# Fitting an antibody to a CopG-family ribbon-helix-helix protein

The surface this antibody Fv covers consists of two helical stretches and the short loop between them, where hydrophobic side chains lie among polar and charged ones. It belongs to a CopG-family ribbon-helix-helix protein from an Acidobacteriota bacterium. Every structure and binding outcome described here comes from computational prediction, not from measurement.

Target sequence: MPGDQLRNRTVGSKMTESEYEQLVAVAERDGLTLGEWCREVLLAQASTTEGTKPIATEQTLLAEVMALRTILLNALFKLAQGAVLTTEELDRLIEQADGERFERAQERVAEVPTGGRS

Starting antibody: VH: EVQLVESGGGLVQPGGSLRLSCAASEFISKYAPMSWVRQAPGKGLEWVSVIQGLGFREYADSVKGRFTISRDSSKNTLYLQMNSLRAEDTAVYYCARVGKYNALAYWGQGTLVTVSS VL: DIQMTQPPSPLFASVGDRVTITCRASQSISDYLAWYQQKPGKAPKLLIYKASNLQSGVPSRFSGSGSETEFTLTISSLQPDDFATYYCQQAYSTPWTFGQGTKVEIK

Predicted complex (target, then binder):
Amino acid sequence: MPGDQLRNRTVGSKMTESEYEQLVAVAERDGLTLGEWCREVLLAQASTTEGTKPIATEQTLLAEVMALRTILLNALFKLAQGAVLTTEELDRLIEQADGERFERAQERVAEVPTGGRS
Amino acid sequence: EVQLVESGGGLVQPGGSLRLSCAASEFISKYAPMSWVRQAPGKGLEWVSVIQGLGFREYADSVKGRFTISRDSSKNTLYLQMNSLRAEDTAVYYCARVGKYNALAYWGQGTLVTVSS
Amino acid sequence: DIQMTQPPSPLFASVGDRVTITCRASQSISDYLAWYQQKPGKAPKLLIYKASNLQSGVPSRFSGSGSETEFTLTISSLQPDDFATYYCQQAYSTPWTFGQGTKVEIK
Repeated sequence: MPGDQLRNRTVGSKMTESEYEQLVAVAERDGLTLGEWCREVLLAQASTTEGTKPIATEQTLLAEVMALRTILLNALFKLAQGAVLTTEELDRLIEQADGERFERAQERVAEVPTGGRS
Repeated sequence: EVQLVESGGGLVQPGGSLRLSCAASEFISKYAPMSWVRQAPGKGLEWVSVIQGLGFREYADSVKGRFTISRDSSKNTLYLQMNSLRAEDTAVYYCARVGKYNALAYWGQGTLVTVSS
Repeated sequence: DIQMTQPPSPLFASVGDRVTITCRASQSISDYLAWYQQKPGKAPKLLIYKASNLQSGVPSRFSGSGSETEFTLTISSLQPDDFATYYCQQAYSTPWTFGQGTKVEIK
């Protein structure tokens, strides 16, 4: 490939001693120097720069959690009210929860505060 | 005492749409199941739809795909969106709070929907 | 769907009579049956839930019994206020279904 792809610029940030040690430990576990690790993480993050969109795996996991939550809570409240939950009703509850799971997940993401991360 | 007041009924042509509202006089838990039941003039009671406390919704076969039940807990209000209305949808529509054992414990006064050419 | 059948209307009775209204389900509904009273121009009112439990504020002359497929509503001594139409409803599973109604009229 072209030799004009030299890495000749530096990106830096000040860290506490504790923060620095944490990053070094992570880089070592990945078999990388701290600089290599930082470059990979920063470029990966830049590649995903459609804002704060969750990774597809995280979206799917949250959707499955939302389906489980819907099924469990609807079933528990129905039983607590003394109502019967027939197999036909349970099937419909599951189908509806599955069909709505991504919409429910999106609503949960929208509820997340936009404040800083600590 | 819970009071339920329906509104939004009226005269509509076949194929038209209406949205019914049911306002509660007291706070109703977002987990309380709510239902719509209708009664055609001179006829008996027909269950239309229920929304369970956590958003599970069910519909009578005669209205599936045309009617949508929903609620806005911040307004203490139940809705029924009715699309593609037919003459056989002509009825008084009651909202009801579902109580223990699925019994319809509290009913509104009803709102008349007339679907006529 | 579970069909609910009530006897044809009207049922004629006099004040003071013991009135029994029957309701049959096309399949077992355990004891998940409700009874409603409706007067002309008014909303239905819950009388009995879970076949035999009296709703709060309903006079004790009303009672319910039965299970599985056969149910009865009994008015022990009919009062003038009791001339109305009575519906049974299965509350076992959706779609919830009502009987056709039994109108109690003055003899």

Antibody residues carry H: for the heavy chain or L: for the light chain, and residues without a prefix are the target's. Numbering runs sequentially along each chain and follows no antibody scheme. Each mutant is built from and compared with the current lead, initially the starting antibody.

## Around Gln81 and the target's loop

What does H:N102F + L:Y92A do? In CDR-H3, H:Asn102 only grazes Lys78 and Ala83, while L:Tyr92 in CDR-L3 rests on the loop residues Val84 and Thr86.

Predicted affinity falls sharply, and the starting antibody remains the lead. No reliable binding arrangement emerges, so there are no new contacts to read. Removing a ring from the loop or adding bulk in CDR-H3 could each be responsible.

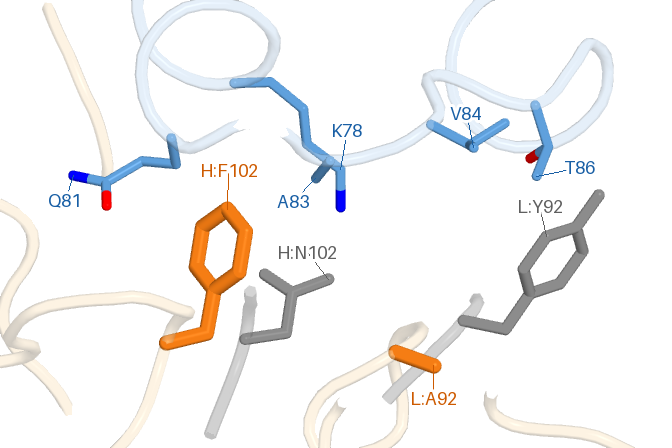
H:N102F + L:Y92A with Lys78, Gln81, Ala83, Val84 and Thr86, showing old side chains in gray, new ones in orange and target residues in blue. The close-ups each come from a single predicted structure, whose polar contacts are dashed; the text follows the consensus of the predictions, so the two can differ.

How does H:Q52Y + H:K100N compare? H:Gln52 in CDR-H2 brushes Asn74 and Lys78, and H:Lys100 in CDR-H3 hardly reaches Gln81.

The pair is favored by the calculation and becomes the current lead. H:Asn100 settles against Gln81, while H:Tyr52 still makes only light contact. A backbone hydrogen bond to Asn74 passes from H:Leu54 to H:Gly53, and L:Thr94 loses a hydrogen bond to Glu89. A short, neutral amide may suit Gln81 better than lysine does, but neither mutation can be credited alone.

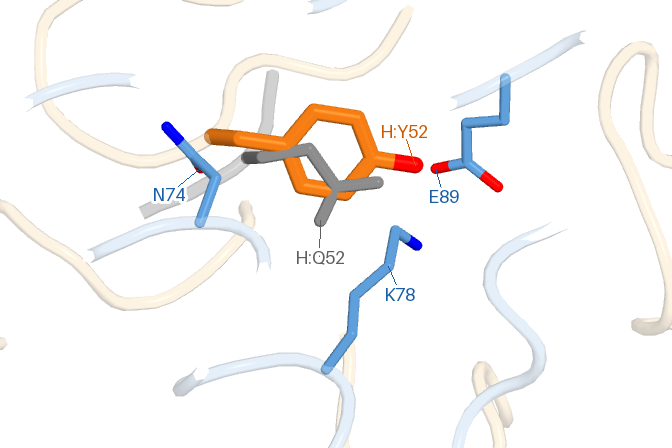
H:Q52Y with Asn74, Lys78 and Glu89.

## The helical face

What follows from H:L54V + H:F56W, both in CDR-H2? H:Leu54 lies against Arg69, Thr70 and Leu73, and H:Phe56 against Asn74, Arg92, Leu93 and Gln96.

Predicted affinity rises, and both mutations are carried forward. H:Val54 contacts Thr70, Leu73 and Asn74, with a backbone hydrogen bond to the last. H:Trp56 spans Asn74, Leu85, Glu89 and Leu93, and H:Glu58 now packs against Arg92. The broad indole plausibly fits the hydrophobic surface between the helices, with the compact valine letting the backbone approach.

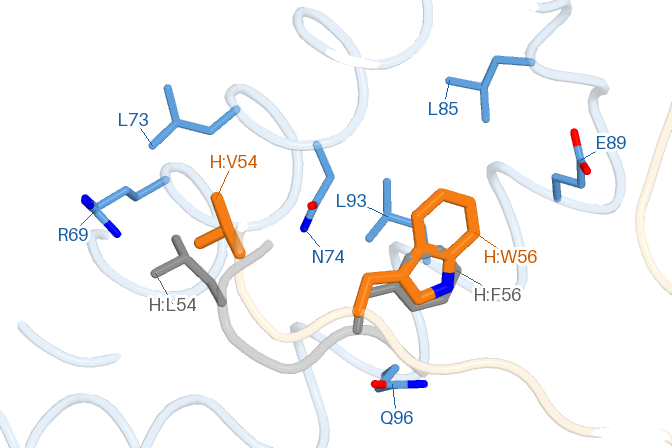
H:F56W + H:L54V with Leu73, Asn74, Leu85, Glu89 and Leu93.

How does H:P33F + H:W56L fare? H:Pro33 in CDR-H1 sits on Phe77 and Gln81, and H:Trp56 has the contacts just described.

This mutant is computed to be strongly unfavorable and is dropped. H:Phe33 adds contact with Lys78, but H:Leu56 reaches only Leu93 and Gln96. Nearby, H:Glu58 and CDR-L3 lose contacts with Arg92 and Glu89. Leucine may be too small to bridge the site.

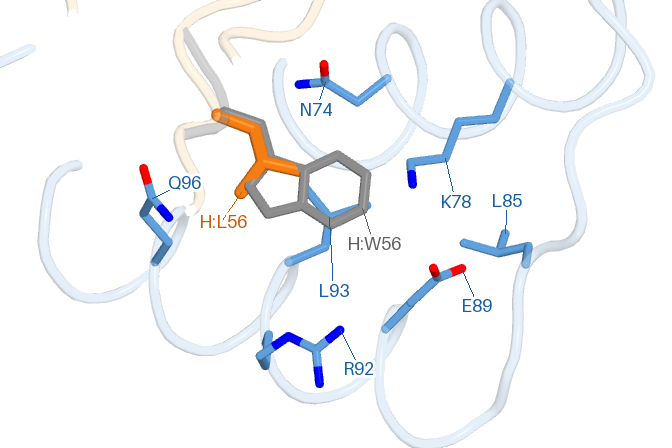
H:W56L with Asn74, Leu85, Glu89, Leu93 and Gln96.

What about H:P33F alone, again replacing the proline on Phe77 and Gln81?

The calculation favors it, making it the current lead. H:Phe33 covers Phe77, Lys78 and Gln81, and the packing of H:Val54 shifts from Asn74 to Phe77. The ring probably gains from lying against an aromatic neighbor and the aliphatic parts of two long side chains. This result also traces the previous loss to H:W56L.

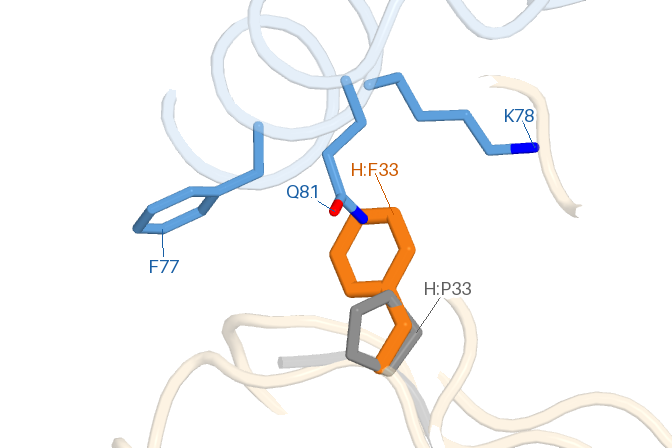
H:P33F with Phe77, Lys78 and Gln81.

## Across the helices and the loop

What happens with H:F33Y + H:Y101R? H:Phe33 covers Phe77, Lys78 and Gln81, while H:Tyr101 in CDR-H3 lies on Gly82 and shares a backbone-to-backbone hydrogen bond with Gln81.

A steep fall in predicted affinity leaves the lead unchanged. H:Tyr33 keeps only Gln81, and H:Arg101 merely skims Gln81 and Gly82. Hydrogen bonds from L:Tyr32 to Gly82 and from the L:Thr94 backbone to Glu89 also disappear. The added hydroxyl may fit poorly near Phe77, or arginine may unsettle the loop contacts.

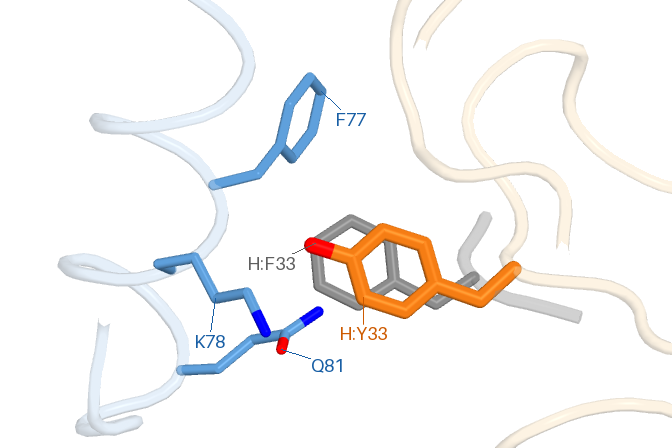
H:F33Y with Phe77, Lys78 and Gln81.

What is the effect of H:W56Y + H:Y101F? In the current lead, H:Trp56 touches Asn74, Lys78, Leu85, Glu89 and Leu93, and H:Tyr101 engages Gln81 and Gly82.

The combination is disfavored by the calculation and set aside. H:Phe101 preserves the tyrosine's contacts, whereas H:Tyr56 exchanges Lys78, Leu85 and Glu89 for Arg92 and Gln96, much as the original phenylalanine sat. That suggests the loss comes from position 56, where only tryptophan has reached Leu85, although the mutations are not separated.

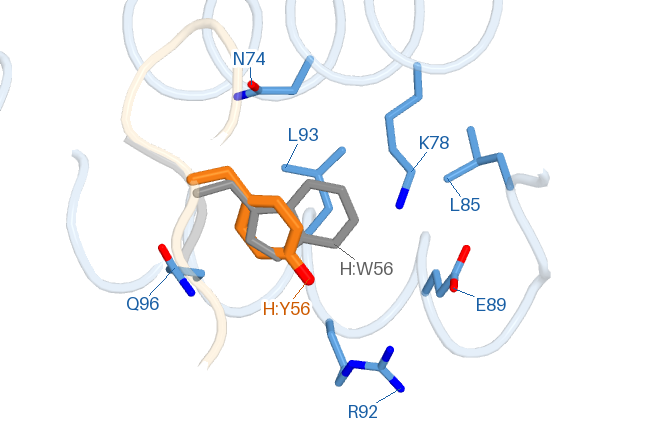
H:W56Y with Lys78, Leu85, Glu89, Arg92, Leu93 and Gln96.

Where does H:R57T + L:S93P lead? H:Arg57 in CDR-H2 forms a salt bridge with Glu100 and a backbone hydrogen bond to Gln96. L:Ser93 in CDR-L3 lightly touches Thr86 and Glu89.

Predicted affinity falls, so neither mutation is kept. H:Thr57 retains the backbone bond and adds a hydrogen bond to Gln96, and L:Pro93 packs against Glu89. However, the salt bridge is gone and H:Val54 leaves Phe77. The new contacts seem not to repay those losses.

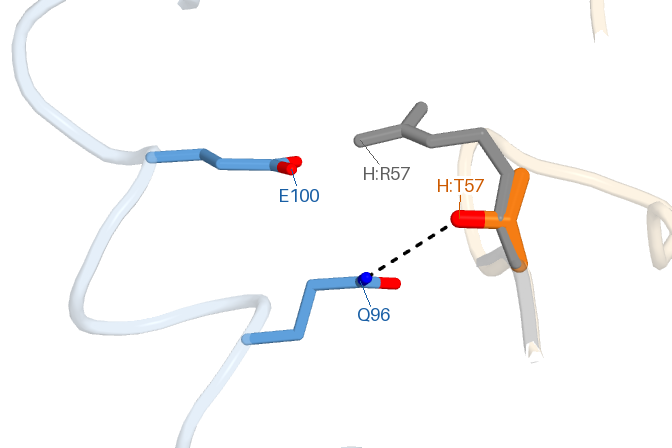
H:R57T with Gln96 and Glu100.

How does the interface respond to H:F33G + L:Y32F? H:Phe33 rests on Phe77, Lys78 and Gln81. L:Tyr32 in CDR-L1 lies over Ala83 and Val84 and hydrogen-bonds to the Gly82 backbone.

The change is computed to be unfavorable, and the lead stands. H:Gly33 has no consistent target contact, and H:Val54 loses Phe77. L:Phe32 keeps its packing but has no hydroxyl for the hydrogen bond. Either the uncovered helix surface or the missing bond could account for the decline.

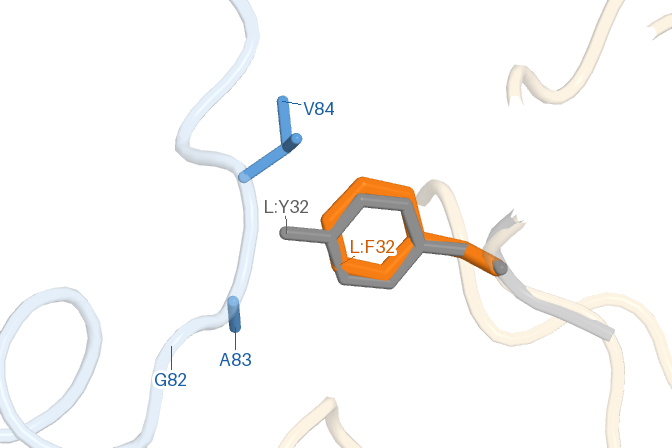
L:Y32F with Gly82, Ala83 and Val84.

What comes of H:Y101A + L:Y32V? Together these tyrosines cover Gly82, Ala83 and Val84 and hydrogen-bond to the backbone of Gln81 and Gly82.

The calculation disfavors this mutant, which is not retained. H:Ala101 keeps the backbone bond to Gln81 but loses Gly82, and L:Val32 only brushes Val84. Small side chains probably cannot cover this stretch of loop as flat rings do.

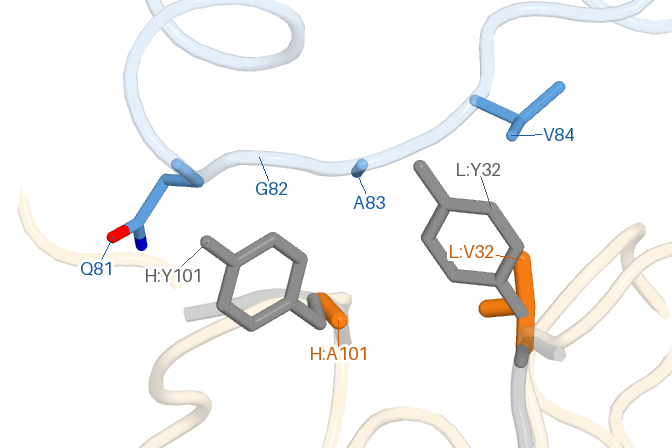
H:Y101A + L:Y32V with Gln81, Gly82, Ala83 and Val84.

## Phe77, Lys78 and their surroundings

What does H:F33K do in place of the ring on Phe77, Lys78 and Gln81?

Predicted affinity falls a long way, and phenylalanine stays. H:Lys33 hydrogen-bonds to Gln81 but loses the ring's packing. Because the glycine-containing mutant suffers less, lost packing is probably only part of the cost. A positive charge near Phe77 and Lys78 may add its own penalty.

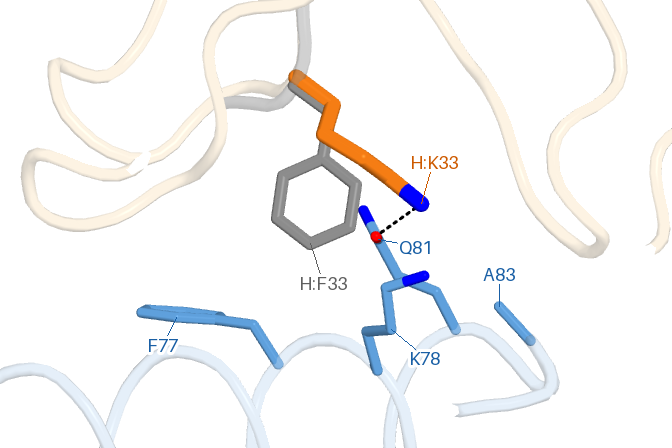
H:F33K with Phe77, Lys78, Gln81 and Ala83.

And H:Y52R, given that H:Tyr52 packs against Lys78 in the current lead?

It is strongly disfavored by the calculation and discarded. H:Arg52 brings its positive charge close to that of Lys78. H:Gly53 loses its backbone bond to Asn74, and H:Val54 loses Phe77. Repulsion likely disturbs this part of CDR-H2.

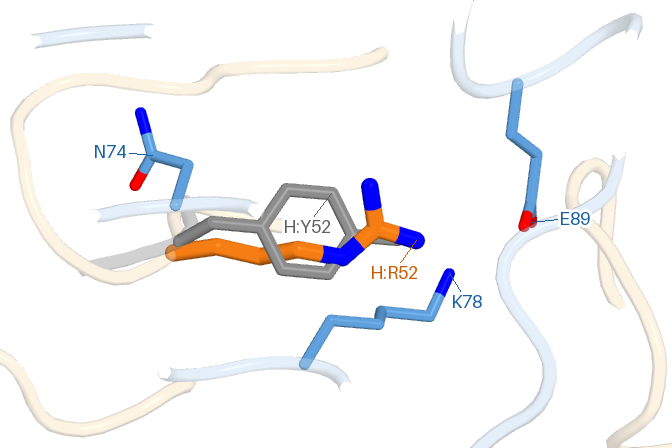
H:Y52R with Asn74, Lys78 and Glu89.

How does H:Y31E + L:Y92D turn out? H:Tyr31 in CDR-H1 lies against Phe77, and L:Tyr92 against Val84 and Thr86.

The pair is computed to be unfavorable and is left behind. H:Glu31 still contacts Phe77, but L:Asp92 only grazes Val84, Thr86 and Glu89. Carboxylates are likely poor substitutes for rings on these uncharged patches, though each mutation's share is unknown.

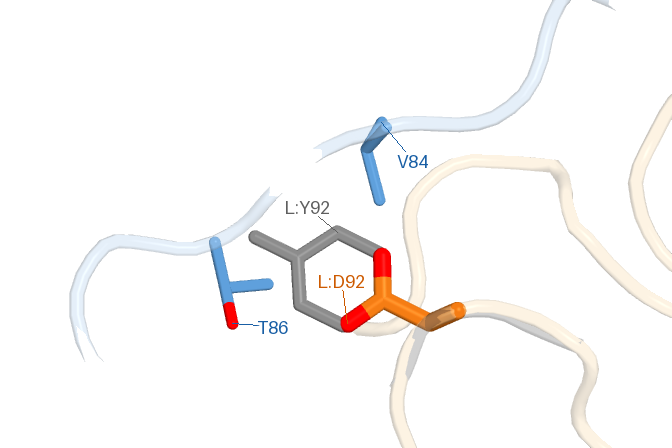
L:Y92D with Val84 and Thr86.

What results from H:F33M + H:V54S? H:Phe33 covers Phe77, Lys78 and Gln81, while H:Val54 packs against Leu73 and Phe77 and bonds to Asn74 through its backbone.

Predicted affinity falls steeply, and the lead is kept. The calculation finds no trustworthy placement for the antibody, so contacts cannot explain the loss. Altering both of these partners of Phe77 at once may weaken a hydrophobic anchor.

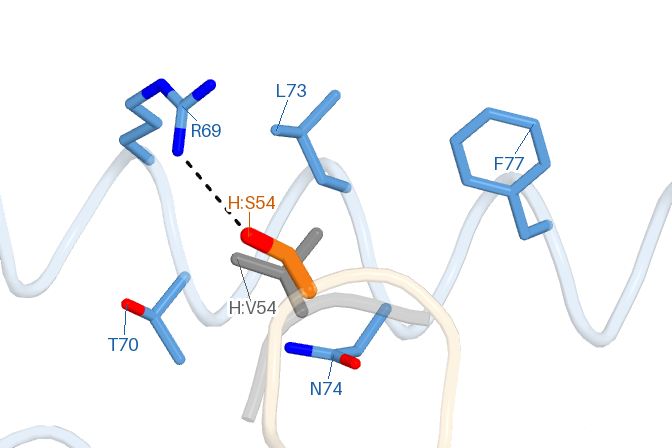
H:V54S with Arg69, Thr70, Leu73, Asn74 and Phe77.

## The resulting antibody

The best design carries H:P33F + H:Q52Y + H:L54V + H:F56W + H:K100N, with the light chain unchanged. Its predicted affinity is far above that of the starting antibody, and the modelled interface is moderately confident.

Final antibody: VH: EVQLVESGGGLVQPGGSLRLSCAASEFISKYAFMSWVRQAPGKGLEWVSVIYGVGWREYADSVKGRFTISRDSSKNTLYLQMNSLRAEDTAVYYCARVGNYNALAYWGQGTLVTVSS VL: DIQMTQPPSPLFASVGDRVTITCRASQSISDYLAWYQQKPGKAPKLLIYKASNLQSGVPSRFSGSGSETEFTLTISSLQPDDFATYYCQQAYSTPWTFGQGTKVEIK

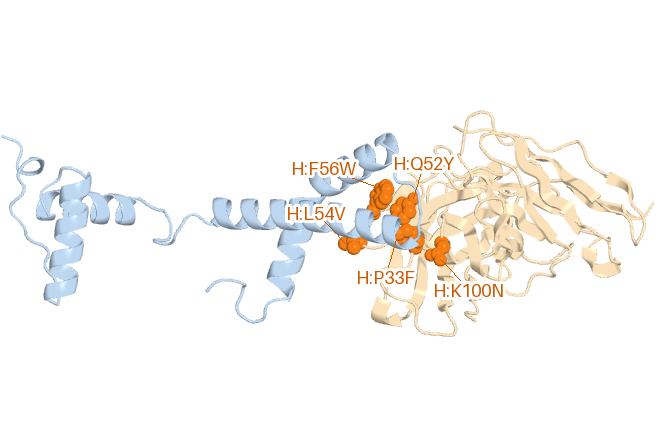
The whole final complex, with the target in pale blue, the antibody in pale orange and side chains that differ from the start as orange spheres.

## What this target wants from a binder

On the helices, the predictions favor H:Phe33 over Phe77, Lys78 and Gln81, and the large H:Trp56 reaching Leu85 and Leu93. Single-mutation comparisons support both, as well as neutral H:Tyr52 over arginine beside Lys78. Compact, hydrophobic H:Val54 near Leu73 and small, polar H:Asn100 at Gln81 are favored too, though only as members of pairs.

Also on evidence from pairs, the predictions favor keeping H:Tyr31 on Phe77, the rings of H:Tyr101, L:Tyr32 and L:Tyr92 along the target's loop, and positive H:Arg57 opposite Glu100. H:Glu58 and L:Thr94 supply polar contacts around Arg92 and Glu89 but are untested.

Above all, the predictions favor avoiding positive charge at H:33 and H:52, a smaller side chain at H:56, and small or charged replacements for the rings on the loop.